The target is a homeodomain-like domain-containing protein from Pseudomonadota bacteria, possibly just one domain of it. Its binding site spans short strands, the adjoining loops and a little of a helix.

Target sequence: MIIDEVHIPKIPANVAPYVKALGADEAMRLFLSIGGSCIYLPATSTERSVAARTIGEHNVECLAREIGPGYIKIPLARKWVAATMKAKGASHNEIARTLRADVATVRRWFNDENQMSLFRD

Starting minibinder, 72 residues: SHAMLLAALARFLEANGLPPLSPREQDDWIIAALEGNRPLTERMVDPAVSPEEKERIFVEALRRFLEARRRQ

Predicted structure:
């Protein structure tokens, strides 16, 4: 049986640490839930942090190990999320609903002659 | 950056006659000083805000935290 997630779109530099730390599915959930927000990644125990209450202790530990401690801004990563959902068979309408975006905007992302731009930022 | 926060915290503690903090205590103080203050945390991650201004913001937050802690 082949797992449906067999490929991941090219990963922008600002998204890559999250995918490496958490995997594509968890990174996508993170971006959808708190993209654009700032969190503090602690250097030590994470159980009492605001970050741990927001994204869970495991995710905080994985991100802190990969990115290092400090304040970070979680990417919105909308184009990468869109591309990842499309690779999994989502329609443009499903992607637009999930991202709270116009379907026309989503269509332009995938009809752009510079398809690679979806992964640059 | 985290290193800037740690350096500023160390200078703040020394200036106030307080002992150095363990790494866990450092995280706790950073969180306590800035937690829940979105305008401040957004400035801490803003690349347009200079490192010097980020330090001033953090030191003021530490001052307010220390004052509040002493009232408890």
């Amino acid at each position: 049986m082949i797992i449906d997630e067999v490929h991941i779109p090219k990963i922008p530099a600002n998204v890559a640490p999250y995918v490496k730390a958490l995997g594509a599915d968890e990174a996508m959930r993170l971006f959808l839930s708190i993209g654009g927000s700032c969190i503090y990644l602690p250097a030590t125990s994470t159980e009492r942090s605001v970050a741990a209450r927001t994204i869970g202790e495991h995710n905080v530990e994985c991100l802190a190990r990969e990115i290092g401690p400090g304040y970070i801004k979680i990417p919105l990563a909308r184009k990468w999320v869109a591309a990842t959902m499309k690779a999994k068979g989502a329609s443009h309408n499903e992607i637009a609903r999930t991202l709270r975006a116009d379907v026309a905007t989503v269509r332009r992302w995938f009809n752009d002659e510079n398809q690679m731009s979806l992964f640059r930022d | 950056s985290h290193a800037m926060l740690l350096a500023a915290l160390a200078r703040f503690l020394e200036a106030n006659g307080l002992p150095p903090l363990s790494p866990r205590e450092q995280d706790d103080w950073i969180i306590a000083a800035l937690e829940g203050n979105r305008p401040l945390t957004e400035r801490m991650v803003d690349p347009a805000v200079s490192p010097e201004e980020k330090e001033r913001i953090f030191v003021e937050a530490l001052r307010r935290f220390l004052e509040a802690r002493r009232r408890q």

On the target, the strands present Y40 and Y71, a loop carries P42 through S49, and V50 follows in a helix. The binder meets this surface mainly with its second helix, helped by its N-terminus and third helix.

All structures and binding effects here are computed, and none has been checked by experiment. Each design makes one swap in the parent, the best binder so far.

## Design 1: G36→E

Binder G36, in the second helix, has no lasting contact with the target. What G36→E does is boost predicted binding, so this design becomes the parent.

The glutamate makes no stable contact either. Elsewhere, binder L5 and L34 settle against target Y40 and binder R38 hydrogen-bonds to the backbone of target C38, while binder T41 leaves target Y71. The benefit is probably indirect, perhaps because replacing a flexible glycine steadies the helix.

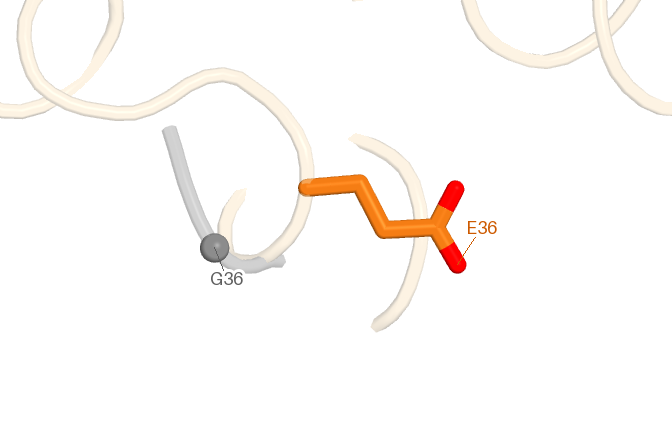
Close-up of G36→E, with the old side chain gray and the new one orange; target residues, blue in other close-ups, are too distant to appear. Here and below, any dashes link polar atoms that lie close in one sampled model; only those that persist from model to model count as bonds in the text.

## Design 2: D27→E

Binder D27, in the second helix, hydrogen-bonds to target Y40 and T44 and to the backbone of A43 and T44, and lies against Y40, P42 and A43. In the model, D27→E appears to impair binding, and the parent stays.

Glutamate keeps the bonds to target Y40 and A43 but loses T44 and the packing against Y40. The charge is unchanged, so the extra length likely spoils a close fit to the loop.

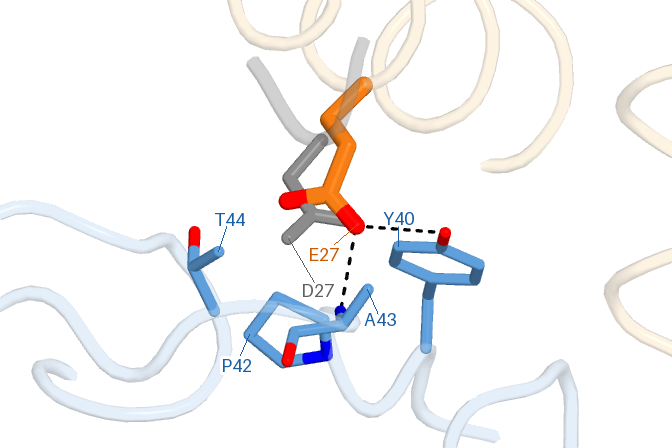
D27→E with target Y40, P42, A43 and T44.

## Design 3: L34→M

Further along that helix, binder L34 rests against target Y40 and Y71. Modelled with the target, the L34→M variant is seemingly a much weaker binder and is set aside.

Methionine retains only target Y71, and binder L5 also loses target Y40. Branched leucine may fill the space between the rings better than a slender, flexible chain.

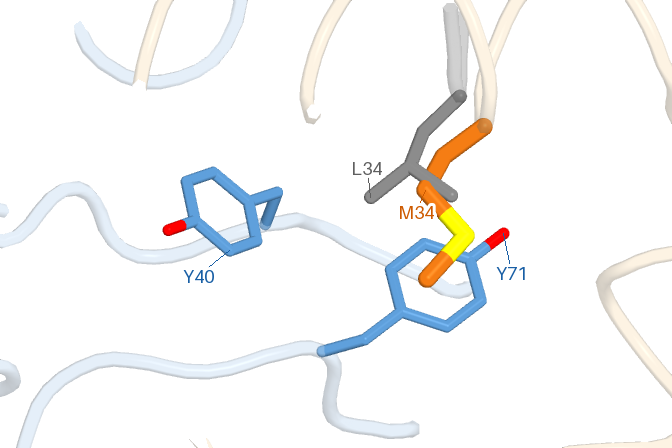
L34→M with target Y40 and Y71.

## Design 4: H2→N

Binder H2, in the N-terminal loop, hydrogen-bonds to target Y40 and touches Y40, P69 and G70. The predicted consequence of H2→N is that binding improves, and the swap joins G36→E in the parent.

Asparagine gives up target G70 but keeps Y40 and P69, and binder S1 and N2 both form backbone-to-backbone hydrogen bonds with P69. Farther away, binder D28 gains a hydrogen bond to target T46 and packing against R48. The smaller polar side chain probably lets the main chains draw together.

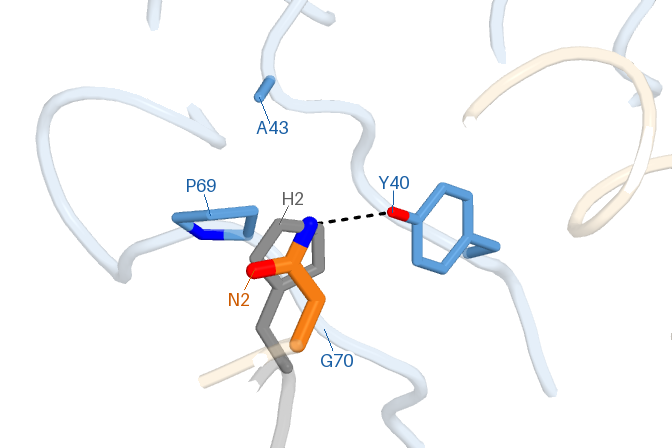
H2→N with target Y40, A43, P69 and G70.

## Design 5: P23→E

Binder P23, early in the second helix, only grazes target T44. Introduce P23→E and you get a steep decline in predicted binding, so proline stays.

Glutamate grazes T44 too, but binder D27 loses its packing against target Y40, and binder D28 loses its bond to target T46 and packing against R48. Proline's rigidity may help position this end of the helix.

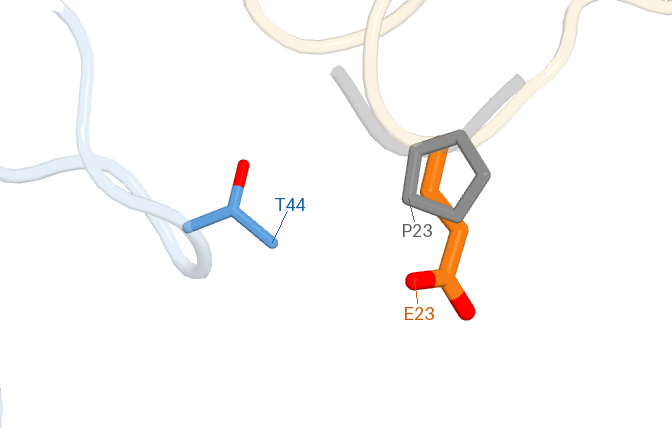
P23→E with target T44.

## Design 6: S1→E

At the binder's N-terminus, the backbone of S1 hydrogen-bonds to that of target P69. What S1→E does is sharply reduce predicted binding, and it is dropped.

Glutamate loses that bond and merely brushes target Y71, while binder N2 no longer lies against target Y40. A larger, charged side chain plausibly disturbs the close approach that the backbone bond needs.

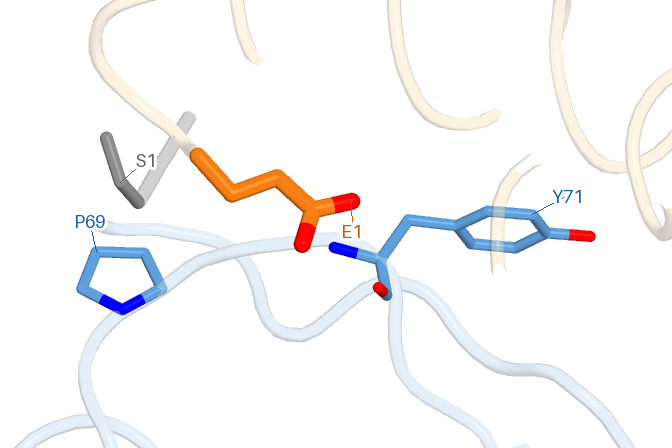
S1→E with target P69 and Y71.

## Design 7: R24→F

Binder R24, in the second helix, makes only glancing contact with target T44 and S45. R24→F appears to impair modelled binding, so the parent is unchanged.

The ring rests on target T44, but binder D28 loses its bond to target T46 and packing against R48, and binder E35 leaves target S49. The added contact apparently fails to repay the losses along this polar loop.

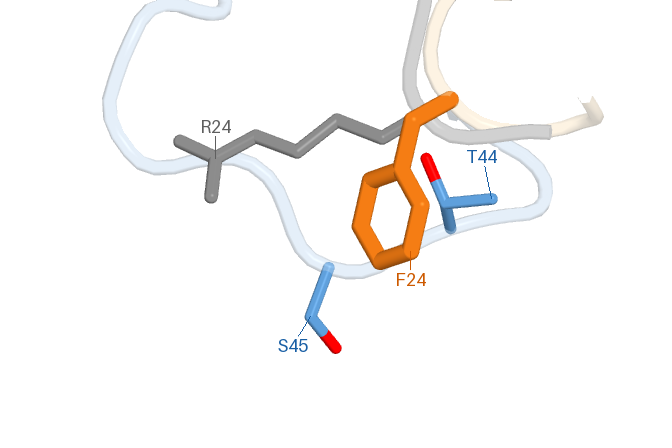
R24→F with target T44 and S45.

## Design 8: L34→M

The methionine swap returns in a parent that now carries N2, with binder L34 still against target Y40 and Y71. The modelled L34→M variant is seemingly a far weaker binder, and leucine stays.

Once more, methionine holds target Y71 and loses Y40. Seeing this in both backgrounds strengthens the inference that the position needs to reach both tyrosines.

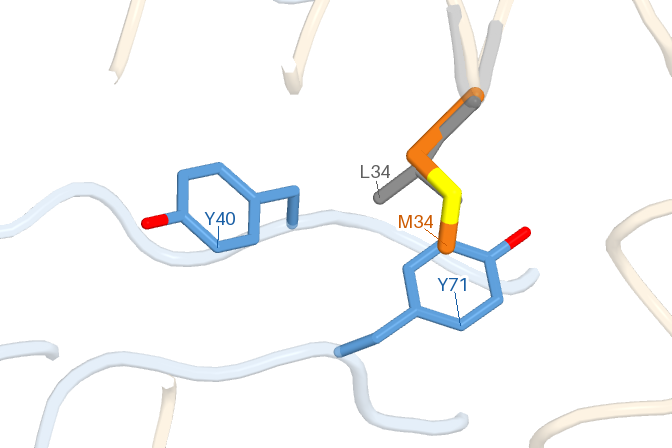
L34→M alongside target Y40 and Y71.

## Design 9: N2→L

Binder N2 touches target Y40 and P69, hydrogen-bonding to the first and, through its backbone, to the second. For N2→L, the prediction is that binding worsens greatly, so asparagine is kept.

Leucine touches the same residues but makes neither bond, and binder S1 loses its bond to target P69 as well. Histidine and asparagine can both bond to Y40, which suggests that polarity matters here alongside size.

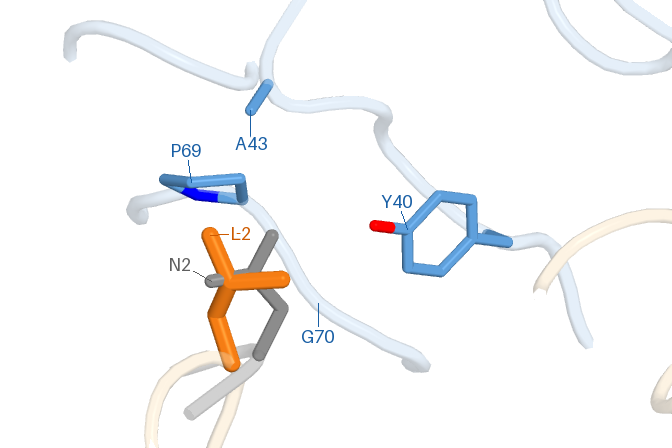
N2→L with target Y40, A43, P69 and G70.

## Design 10: E35→R

Binder E35, late in the second helix, lies against target S49 and V50 and hydrogen-bonds to the V50 backbone. Introduce E35→R and predicted binding falls a long way. The parent stands.

The variant cannot be placed reliably on the target, so its contacts are unknown. Arginine's side chain cannot accept a hydrogen bond as glutamate's does, and nearby target R48 and R53 may repel it.

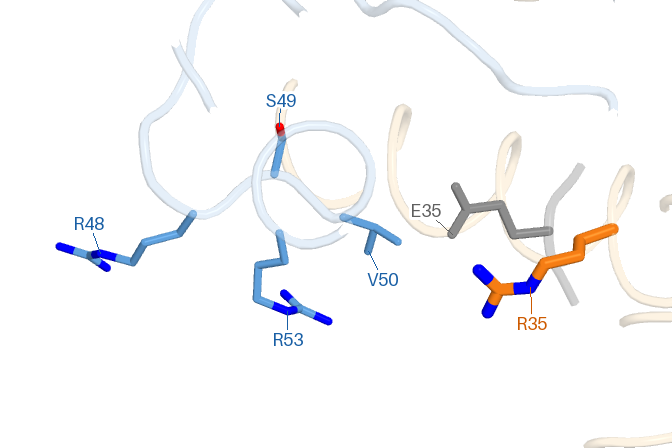
E35→R with target R48, S49, V50 and R53.

## Design 11: E35→L

The same binder glutamate, beside target S49 and V50, now becomes leucine. What E35→L does is greatly reduce computed binding, and it is not kept.

Leucine still touches target V50 but loses S49 and the backbone bond. Binder N2 and D28 also shed contacts. Nonpolar packing alone seems a poor substitute for a hydrogen-bond acceptor.

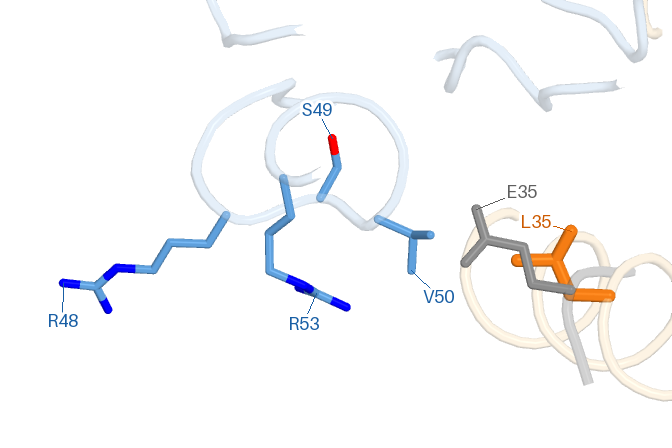
E35→L with target R48, S49, V50 and R53.

## Design 12: E35→M

Here methionine replaces binder E35 at its contact with target S49 and V50. E35→M appears to impair predicted binding, though less than arginine or leucine, and glutamate stays.

Methionine only skims target C38, V50 and Y71, and binder D28 loses its salt bridge to target R48. All three replacements lack the carboxylate, their likely shared weakness. The contacts do not explain why methionine costs less.

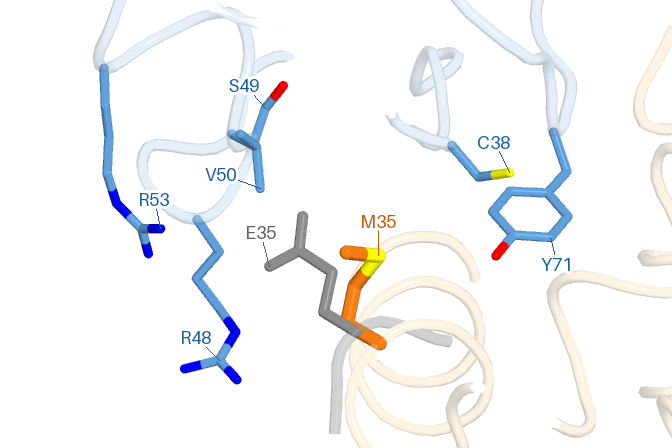
E35→M with target C38, R48, S49, V50, R53 and Y71.

## Design 13: R24→T

Binder R24, lightly touching target T44 and S45, is shortened to threonine. In the modelled complex, R24→T seemingly gives a much weaker binder, so the parent remains.

Threonine finds no lasting partner, binder D28 loses its bond to target T46, and binder E35 leaves target S49. Short and beta-branched, threonine may both lack reach and suit the helix less well than arginine or phenylalanine.

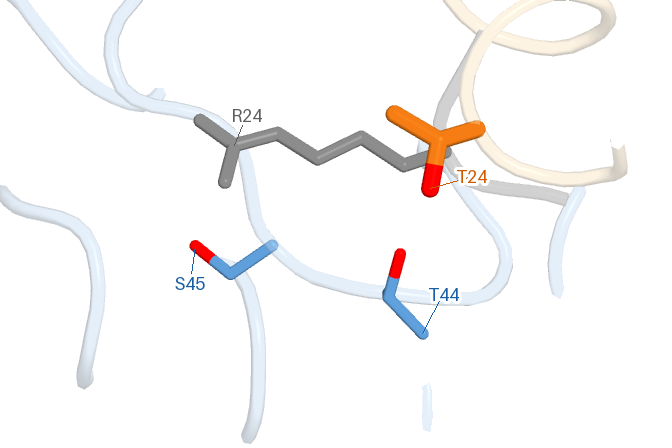
R24→T with target T44 and S45.

## Design 14: I31→P

Binder I31, midway along the second helix, sits against target Y40 and S49. The computed consequence of I31→P is that binding worsens severely, and the swap is discarded.

Proline touches target Y40 and V50, but the binder shifts on the target. Binder S1 and N2 lose their backbone bonds to target P69, and binder L5 leaves target Y40. Proline lacks a backbone NH and probably distorts the middle of the helix, whereas near a helix's start, as at binder position 23, it is easily accommodated.

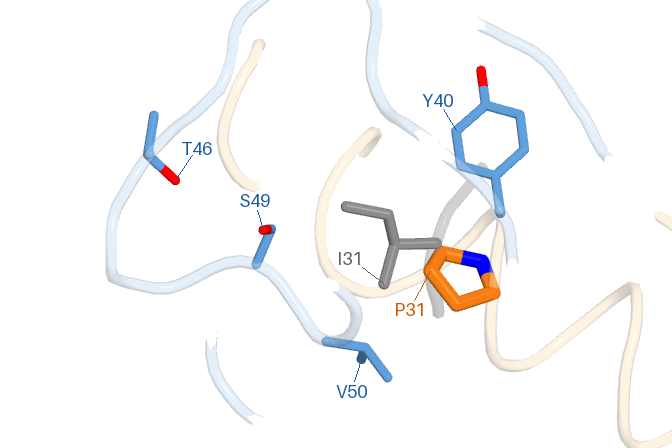
I31→P with target Y40, T46, S49 and V50.

## Design 15: L34→R

Binder L34 spans the rings of target Y40 and Y71. Introduce L34→R and you get a large decline in expected binding, so leucine is retained.

No trustworthy arrangement of the complex emerges, leaving no contacts to interpret. A long, charged side chain presumably fits poorly where compact leucine covers aromatic surface.

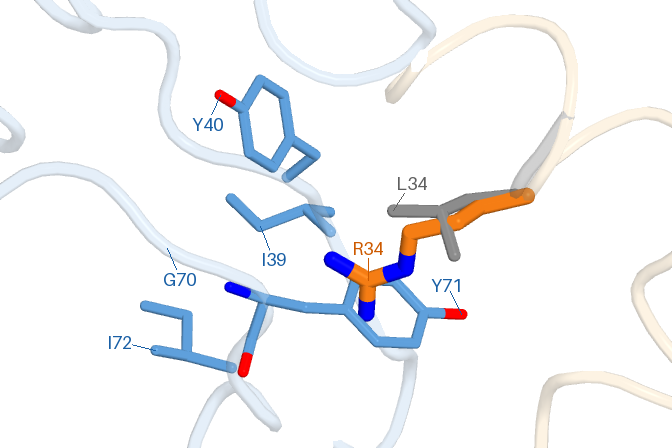
L34→R, laid onto the parent's pose, with target I39, Y40, G70, Y71 and I72.

## Design 16: E42→L

Binder E42, in the third helix, leans on target C38. What E42→L does is cut predicted binding heavily, and the parent is kept.

Leucine still touches C38, so the local contact does not explain the result. Binder D28 loses its salt bridge to target R48, and binder I31 and E35 leave target S49, suggesting an indirect effect on the second helix.

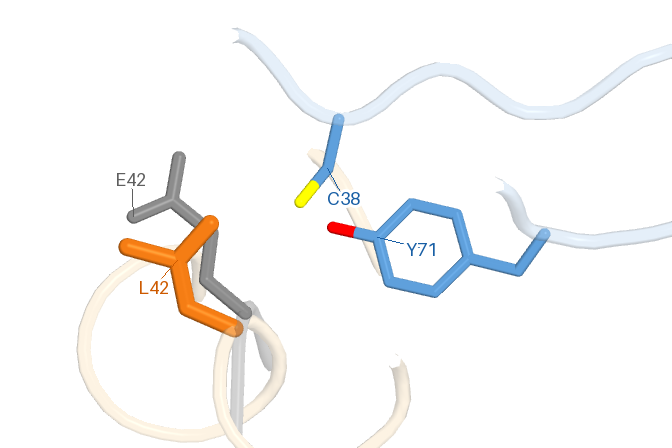
E42→L with target C38 and Y71.

## Design 17: I31→D

Binder I31, against target Y40 and S49, is now exchanged for aspartate. I31→D appears to improve modelled binding, and this design becomes the parent.

Aspartate gives up target Y40, lies against S49 and V50, and hydrogen-bonds to the V50 backbone. Binder D27 gains packing against target A43, and binder R38 against target C38, although binder D28 and E35 lose some loop contacts. A short carboxylate is well suited to an exposed backbone NH at the start of a helix, which likely explains the gain at target V50.

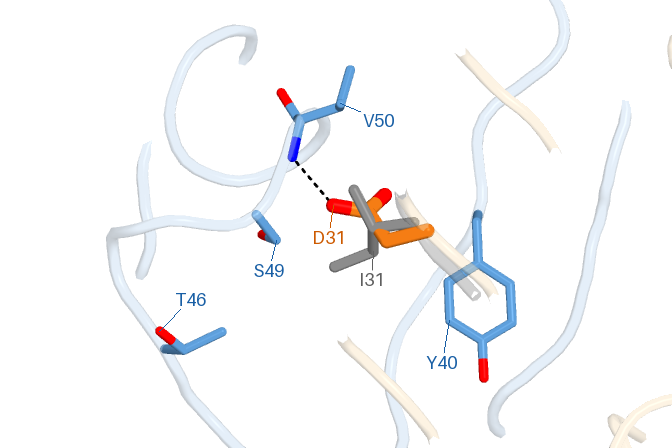
I31→D with target Y40, T46, S49 and V50.

## Design 18: R24→W

In this parent, binder R24 hydrogen-bonds to target T46 and the S45 backbone, close to the like charge of target R48. The modelled R24→W variant is seemingly little different as a binder, and arginine stays.

Tryptophan loses those bonds and rests on target T44. New packing and relief from repulsion may balance the loss. Phenylalanine also reaches T44 yet fares worse, but in a different parent, so the rings cannot be compared directly.

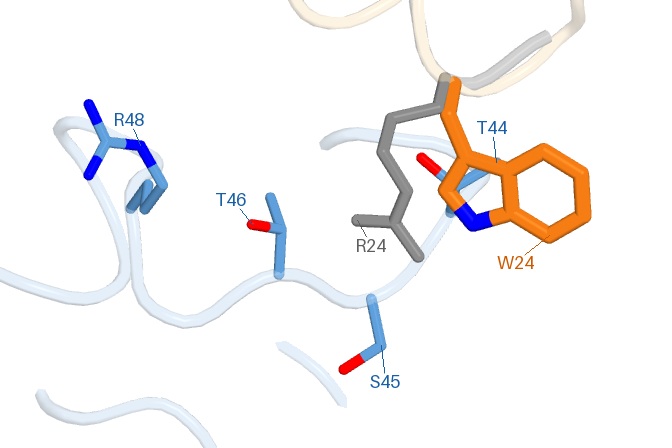
R24→W with target T44, S45, T46 and R48.

## What the target wants

The best design is design 17, carrying H2→N/I31→D/G36→E. It is predicted to bind far better than the starting binder, and its interface is modelled with confidence.

Final sequence: SNAMLLAALARFLEANGLPPLSPREQDDWIDAALEENRPLTERMVDPAVSPEEKERIFVEALRRFLEARRRQ

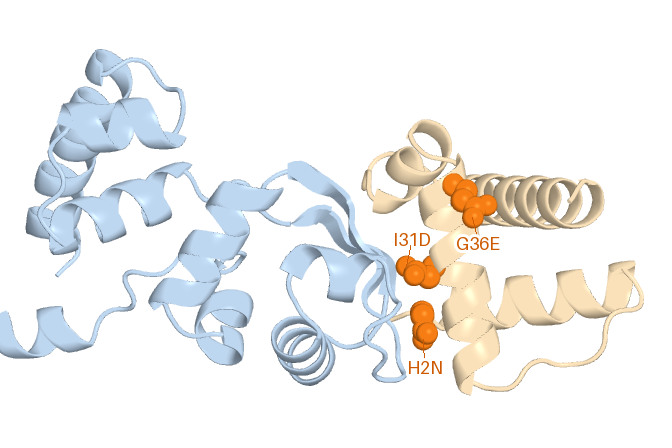
The final complex, with the target pale blue, the binder pale orange and the side chains of H2→N/I31→D/G36→E as orange spheres.

The predictions favor nonpolar cover for the target's tyrosines. Binder L5 and I30 meet target Y40, binder M44 and V45 meet target Y71, and leucine at binder position 34 spans both. Binder V45 also reaches target C38, I72 and K73, with binder R38 and E42 joining it at C38.

Around that patch, they favor short polar residues that meet the target's backbone: binder S1 and N2 at target P69, binder D27 at target A43 and T44, and binder D31 at target V50. Among the residues tried in the binder, they prefer glutamate at 35, 36 and 42 and proline at 23, while position 24 accepts arginine or, in the final background, tryptophan.

They argue against lengthening binder D27, putting glutamate at position 1, placing proline mid-helix, or using threonine at 24, methionine at 34 or 35, or arginine at either. They also disfavor leucine in place of binder N2, E35 or E42, even though it still touches the target at each position.